The target is the bacterial nitrogen regulatory protein P-II: MKKIEAIIKPFKLDDVKDALQDIGIQGLTIFEAKGFGRQKGHTELYQGAEYVVDFLPKIKIEIIVEDQQVEAVVEAIQHAAYTGKIGDGKIFILPIDDIIRIRTKERGNNAL

The starting binder is a nanobody, numbered sequentially along its chain: EVQLVESGGGLVQAGGSLRLSCVASGISLSNNMNAWYRQPPGNERDWVATILEGVTDYADSVKGRFTVSRDNAKNTLYLQMNSLEPEDTATYYCWDFRGDIWGQGTLVTVSS

Modelled complex:
Amino acid sequence: MKKIEAIIKPFKLDDVKDALQDIGIQGLTIFEAKGFGRQKGHTELYQGAEYVVDFLPKIKIEIIVEDQQVEAVVEAIQHAAYTGKIGDGKIFILPIDDIIRIRTKERGNNAL
Amino acid sequence: EVQLVESGGGLVQAGGSLRLSCVASGISLSNNMNAWYRQPPGNERDWVATILEGVTDYADSVKGRFTVSRDNAKNTLYLQMNSLEPEDTATYYCWDFRGDIWGQGTLVTVSS
């Protein structure tokens, strides 16, 4: 089992949701986030030097999938979230030991 | 019932200004991601601006002319639109991330 985390531009959320639905992924959890990165922002001065500081709204998506689903999910997210501009985000793939559905106490793939 | 209600649209000359409002009821806008979208006549809905706790981002076409803000005491999202162009003509919608809801829209018409 793997956890997929994706940081994406907020306006790409619907495209990613649709792409995941198309490959049979029904459940995902999303989080509001503020990202700092290389995107252009306002200019600040520090000790006489000028530099760019830019926190921007982002969305974090979390999905738990079976190992065989990982590549299909990653490709769906990457394609749907793509703009080609700086700030498209990143996808993280993390191993997880187990999943427990709180209501039923089901474990592993039965808890998906 | 949870609702978003947009207002402040109308007819304005190019170079003019408008301030749109989106009043939320049944949900709080505080500490939440909100956005403005617009749908030009005969076209798809386009992203305009996003706000999360004072952090903002804008579509390139409106940067420097539009400002998104929120008044938590009034539970209201705003879009200040300056230096309006005929290409800004659209129905403007507000969106709330947490409720995943849209308003019904307010029409803005910018004439030459």
């Amino acid at each position: 089992m793997k956890k997929i985390e994706a940081i994406i531009k907020p306006f790409k959320l619907d495209d990613v949701k649709d792409a995941l639905q198309d490959i049979g992924i029904q459940g995902l959890t999303i989080f509001e986030a503020k990202g700092f990165g290389r995107q252009k922002g306002h200019t600040e001065l520090y000790q006489g030097a000028e530099y760019v500081v830019d926190f921007l709204p982002k969305i974090k998506i979390e999905i738990i999938v079976e190992d065989q689903q990982v590549e299909a999910v990653v490709e769906a997210i990457q394609h749907a979230a793509y703009t080609g501009k700086i700030g498209d985000g990143k996808i993280f793939i993390l191993p997880i030991d187990d999943i427990i559905r709180i209501r039923t106490k089901e474990r592993g793939n039965n808890a998906l | 019932e949870v609702q978003l209600v947009e207002s402040g649209g109308g007819l304005v000359q190019a170079g003019g200004s408008l301030r749109l409002s989106c009043v939320a009821s049944g949900i709080s806008l505080s500490n939440n991601m909100n956005a403005w979208y617009r749908q030009p006549p005969g076209n798809e809905r386009d992203w305009v601006a996003t706000i999360l706790e004072g952090v903002t981002d804008y579509a390139d076409s409106v940067k420097g002319r539009f400002t998104v803000s929120r008044d938590n005491a009034k539970n209201t999202l705003y879009l200040q639109m300056n230096s309006l162009e005929p290409e800004d003509t659209a129905t403007y919608y507000c969106w709330d991330f947490r409720g995943d809801i849209w308003g019904q829209g307010t029409l803005v018409t910018v004439s030459s």

Every structure and effect described here was computed rather than measured.

The first trial combined M33Y in CDR1 with R98Q in CDR3 and ranked lower than the starting design. The binder's M33 had rested against the target's P10, E32 and I59, with a backbone hydrogen bond to E32, while R98 only grazed E32. The variant had no reliable pose. A rigid tyrosine may fit poorly where flexible methionine sat, but the two substitutions were not separated.

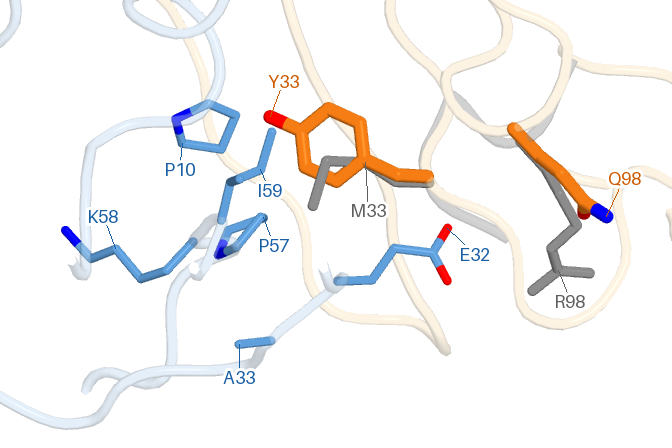
M33Y and R98Q laid onto the earlier pose near target P10, E32 and I59, with old side chains gray, new ones orange and target residues blue. The close-ups each come from a single predicted structure, whose polar contacts are dashed; the text goes by what most predictions agree on, which may be fewer bonds.

The second trial, F97L in CDR3, ranked higher and became the parent sequence, the design on which further substitutions were made. Leucine lay against the same target residues as phenylalanine: I30, E32 and I59. Since the partners were unchanged, a smaller, more flexible hydrophobic side chain presumably settled more comfortably on these strands.

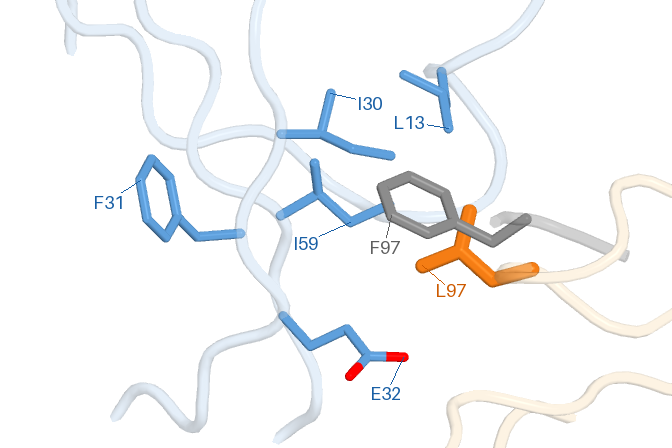
F97L beside target I30, E32 and I59.

N32L in CDR1 left the ranking about where it was and was not kept. Asparagine and leucine both merely brushed the target's E32, so exchanging a polar side chain for a nonpolar one had little to act on.

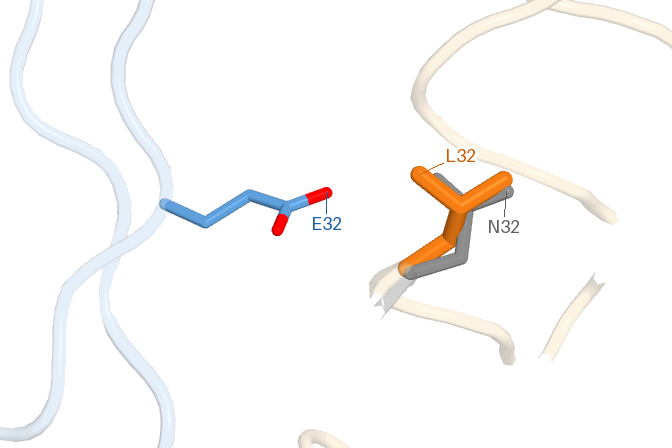
N32L beside target E32.

Next came L52S and V55K in CDR2 with D100P in CDR3, and the design ranked far lower, with no dependable pose. In the parent sequence, L52 covered the target's E32, A33 and K34, and V55 lay on K34, F55, L56 and P57. The binder's D100 formed a salt bridge with target K17, though it also sat near the like-charged D14. Lost nonpolar surface, a lysine placed beside K34 and a proline constraining the loop could each have contributed.

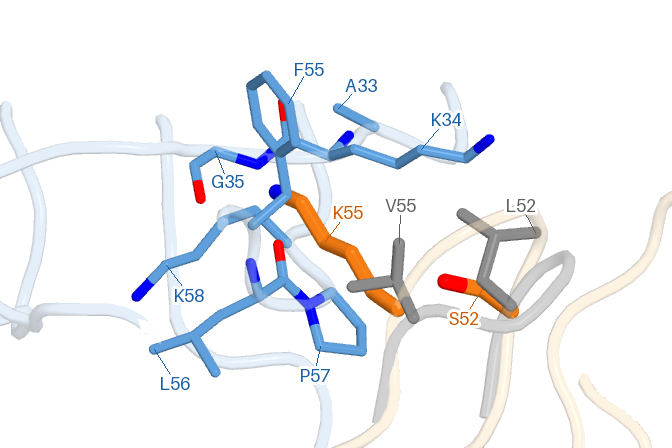
L52S and V55K laid onto the earlier pose near target A33, K34, F55 and P57.

With V55A and T56I, both in CDR2, the design ranked higher and became the parent sequence. Alanine retained all of valine's target partners, from K34 to the F55, L56 and P57 stretch, which position 56 only skimmed before and after. A methyl group was evidently enough at 55 and may have eased a tight fit, though the gain belongs to the pair.

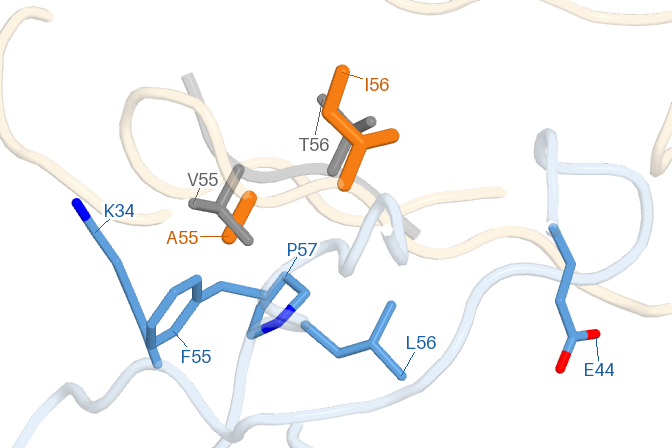
V55A and T56I near target K34, F55, L56 and P57.

The CDR2 pair T50S and L52V ranked far lower. The binder's T50 had been pressed against the target's P10 and P57, and L52 against the strand from E32 to K34. Each substitution removed just one carbon, yet the model could no longer place the binder with confidence. These side chains may need their full reach to meet the target.

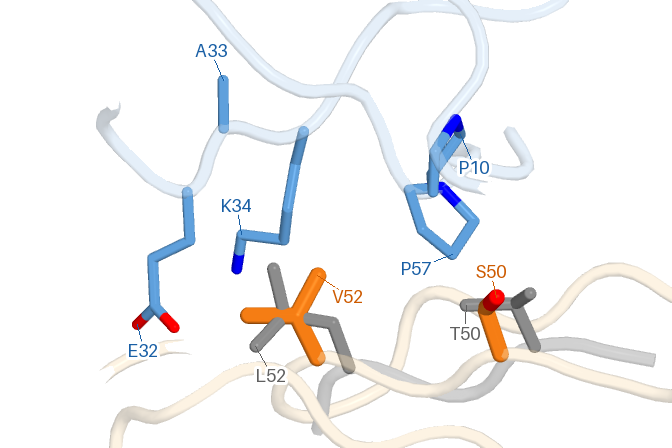
T50S and L52V near target P10, E32, K34 and P57.

A trial of E53D, A55L and D57S, all in CDR2, also ranked far below the parent sequence and gave no trustworthy pose. The binder's E53 had formed a salt bridge with target K34, while A55 and D57 both touched target L56 and P57. Aspartate preserved the charge at 53, so crowding by leucine or lost contact at 57 seemed likelier causes, although none was isolated.

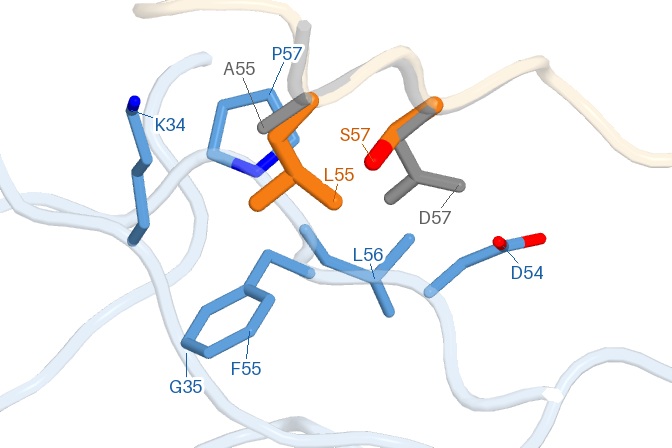
A55L and D57S laid onto the earlier pose near target K34, F55, L56 and P57.

N32V in CDR1, together with I51W and E53Y in CDR2, ranked far lower, and the binder's placement became uncertain. Tyrosine removed the negative charge that had paired with the target's K34. The binder's N32 had been peripheral and I51 had no consistent target contact, but a tryptophan at 51 could have distorted the loop from within.

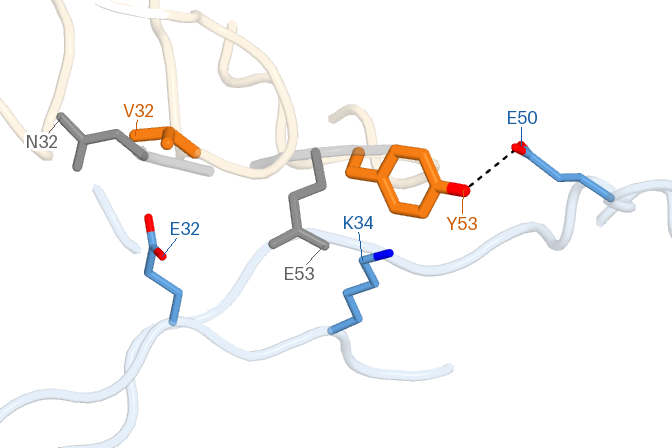
E53Y and N32V near target E32, K34 and E50.

Combining N32Y with I56L made no real difference to the ranking, and neither was adopted. Position 32 still grazed the target's E32, and position 56 still skimmed its F55, L56 and P57. The binder's T50 lost contact with target P10 at no apparent cost. Both substituted positions behaved like tolerant sites at the rim of the interface.

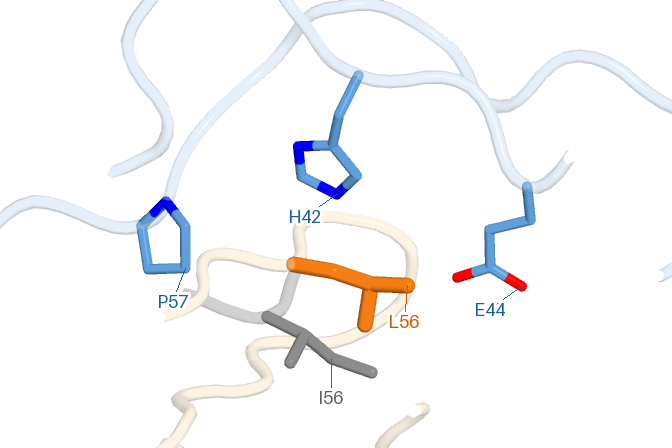
I56L near target H42, E44 and P57.

Three CDR2 substitutions, T50I, I51V and A55W, sent the design far lower in rank, with no credible pose. Alanine at 55 had fitted against the target's K34, F55, L56 and P57, and tryptophan was plausibly too large for that space. Isoleucine also added bulk and removed a hydroxyl where T50 met target P10 and P57, while position 51 had made no regular contact.

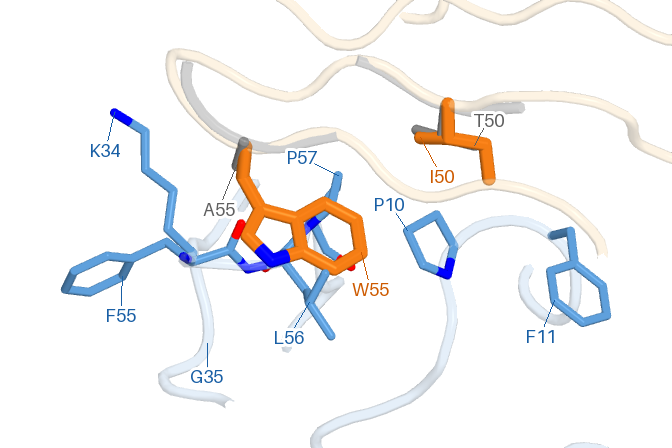
A55W and T50I laid onto the earlier pose near target P10, K34, F55 and P57.

The trial of N32Y, L52N and E53D ranked far lower as well, again without a reliable pose. N32Y had already been tolerated in another pairing, and aspartate kept a negative charge for the target's K34. That cast suspicion on L52N, which put a polar amide where leucine had covered the target's E32, A33 and K34.

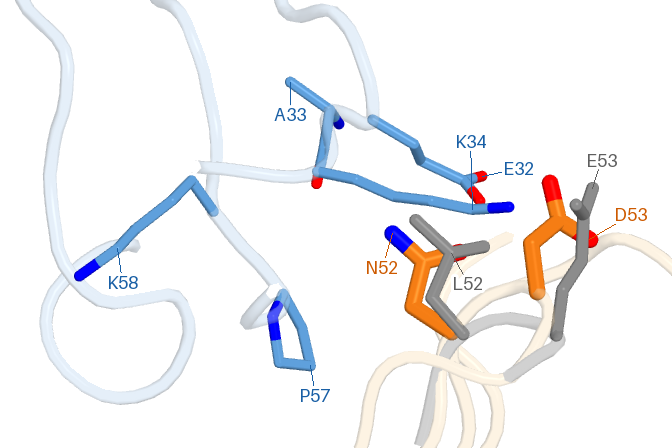
L52N and E53D laid onto the earlier pose near target E32, A33 and K34.

N32H, L52F and E53D together ranked higher, and all three entered the parent sequence. Histidine turned a glancing contact with the target's E32 into a hydrogen bond. Phenylalanine kept leucine's partners and also reached target P57. Aspartate retained the salt bridge to K34, now packing against that residue and adding a backbone hydrogen bond. A broad ring beside a shorter acid may have let CDR2 sit more snugly. No single substitution could claim the gain, but E53D was clearly acceptable in this company.

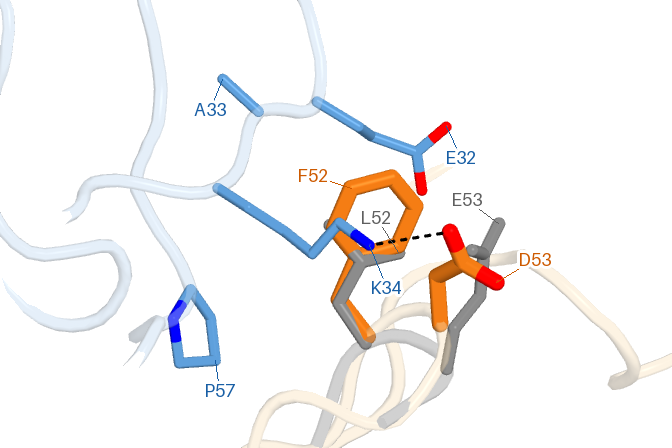
L52F and E53D beside target E32, A33, K34 and P57.

S28N and N34M in CDR1, with D100R in CDR3, ranked higher and were carried forward. Positions 28 and 34 made no lasting target contact in either form. At 100, aspartate had paired with the target's K17 while lying near its D14, whereas arginine formed a salt bridge with D14. Turning that repulsion into attraction is the most visible explanation, though indirect effects from CDR1 remain possible. The binder's L97 also exchanged target I30 for L13, and its H32 and M33 lost their hydrogen bonds to E32, which suggests those bonds were dispensable.

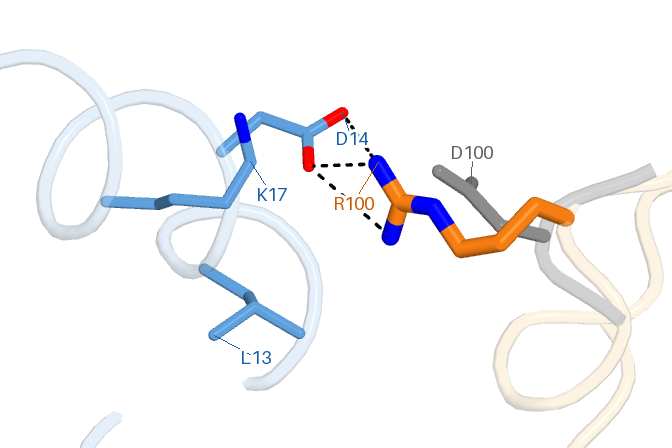
D100R beside target L13, D14 and K17.

A55I, tested alone, ranked lower. Isoleucine touched the same target residues as alanine, but the binder's D53 lost its backbone hydrogen bond to target K34. The extra bulk probably nudged CDR2 away from the strand. This was the cleanest evidence for a small residue at 55, and it agreed with the earlier variants carrying lysine, leucine or tryptophan there.

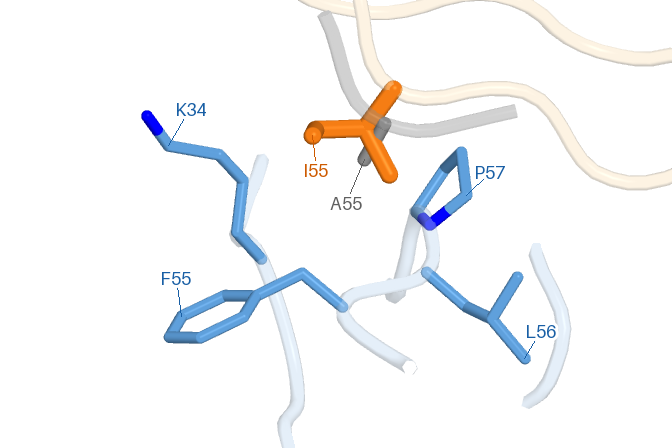
A55I against target K34, F55, L56 and P57.

After I56Y the ranking was essentially unchanged, so the parent sequence kept isoleucine. Where isoleucine had only skimmed the target's F55, L56 and P57, tyrosine lay against its E44 and V53 and made a backbone hydrogen bond with H42. The contacts do not explain why this brought no gain, a reminder that a larger interface need not be a better one.

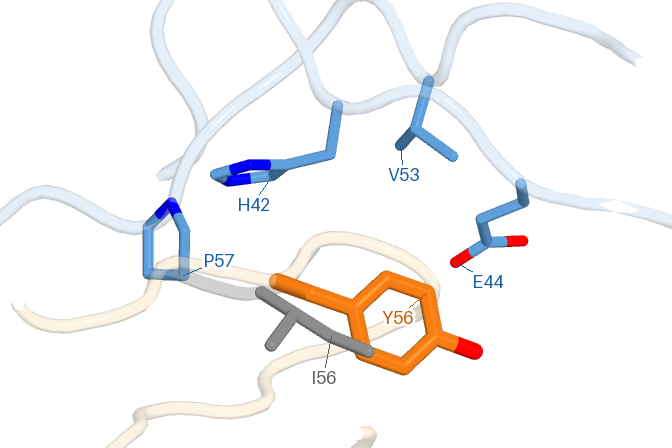
I56Y near target H42, E44, V53 and P57.

H32R with F52Y ranked level with the parent sequence and was set aside. Neither residue at 32 held a consistent target contact. Tyrosine at 52 covered the target's E32, A33, K34 and P57 just as phenylalanine had, suggesting that the ring mattered and the hydroxyl was tolerated. The binder's R98 gained a salt bridge to E32 without a net benefit.

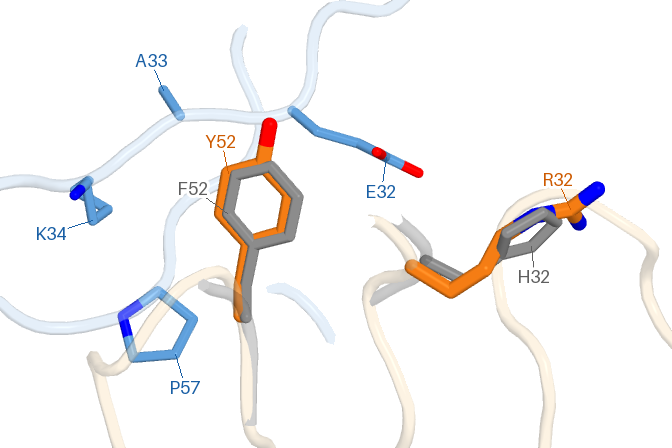
F52Y and H32R near target E32, A33, K34 and P57, with the old binder laid onto the new pose.

L29I in CDR1, combined with the reversions L97F and R100D, ranked lower. Position 29 stayed clear of the target. Phenylalanine at 97 added target P10 to leucine's partners, L13 and I59, and R98 again paired with E32. Aspartate at 100, however, lost the salt bridge to D14 and found no stable replacement. The result was consistent with the earlier gains from leucine and arginine, without showing which reversion cost more.

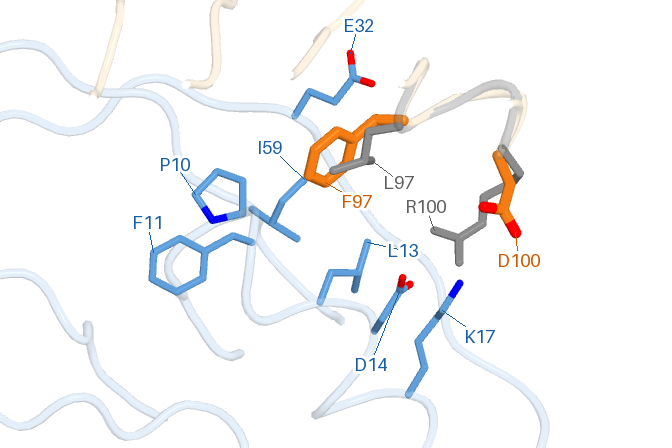
L97F and R100D near target P10, L13, D14, K17 and I59.

The CDR2 set F52I, D53N and D57E ranked far lower and could not be placed confidently. It removed the ring that spanned the target's E32 to K34 and P57, neutralized the acid paired with K34, and lengthened the side chain resting on L56. As in the trial containing E53Y, loss of the charge at 53 was a plausible contributor.

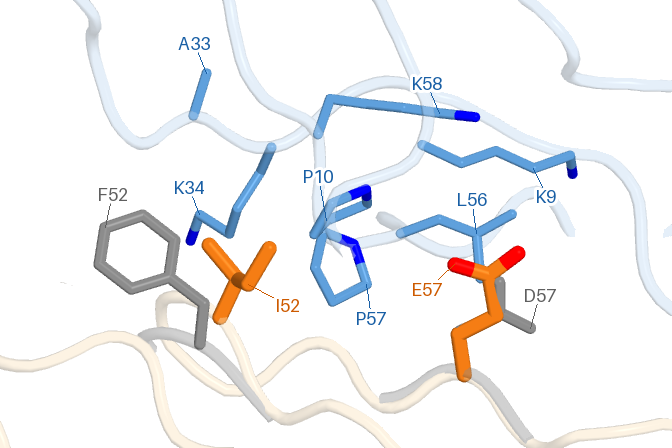
F52I and D57E laid onto the earlier pose near target A33, K34, L56 and P57.

N31H in CDR1, with F52I and R100K, ranked lower. Position 31 brushed the target's E32 either way. Isoleucine at 52 kept K34 and P57 but no longer covered E32 or A33, and the binder's D53 lost its backbone hydrogen bond. Lysine at 100, despite sharing arginine's charge, missed target D14 and lay near the positive K17. An R98 salt bridge to E32 did not make up the difference. Because a pose survived here with F52I, D53N or D57E probably contributed to the previous trial's larger drop.

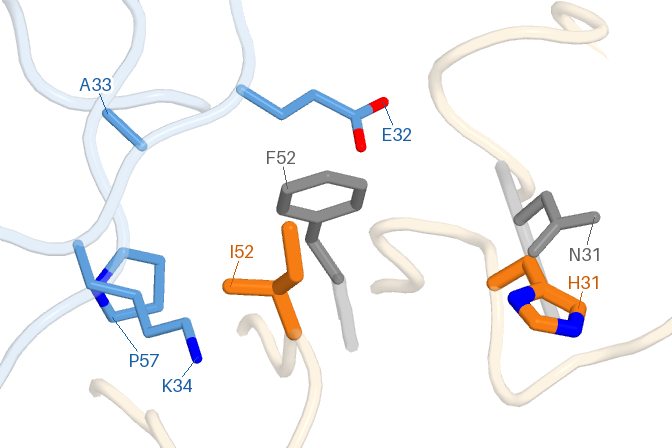
F52I and N31H near target E32, A33, K34 and P57.

The best design overall was the parent sequence established in the thirteenth trial, carrying S28N, N32H, N34M, L52F, E53D, V55A, T56I, F97L and D100R. It ranked far higher than the starting design, with a confidently predicted interface.

Its sequence was: EVQLVESGGGLVQAGGSLRLSCVASGINLSNHMMAWYRQPPGNERDWVATIFDGAIDYADSVKGRFTVSRDNAKNTLYLQMNSLEPEDTATYYCWDLRGRIWGQGTLVTVSS

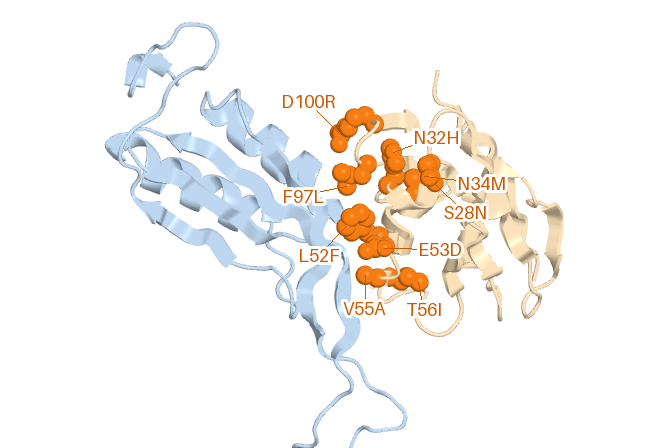
The final complex, with the target pale blue, the binder pale orange and side chains that differ from the start shown as orange spheres.

The predictions favor a binder whose CDR2 fits closely against the target's E32 to K34 and F55 to P57 stretches. That meant an aromatic ring at binder position 52, an acid at 53 to pair with K34, and a small residue such as alanine at 55. In CDR3, they favor leucine at 97 against target L13 and I59, and arginine at 100 facing D14, though the arginine was never tested alone.

The modelled interface also rested on the binder's M33 against target P10, E32, P57 and I59, its T50 against P10 and P57, and its D57 against L56. These were changed only in combinations that ranked lower, so keeping them is the cautious choice. In the framework, W47 on target F11 and a salt bridge from D60 to target K85 went untested. Binder positions 32 and 56 accepted varied side chains.

The predictions argue against bulk at 55, small polar or beta-branched residues at 52, loss of the charge at 53, and aspartate or lysine at 100, with only the first supported by a lone substitution. Across these trials, a suitable size and charge at the central positions appeared to matter more than extra contacts at the rim.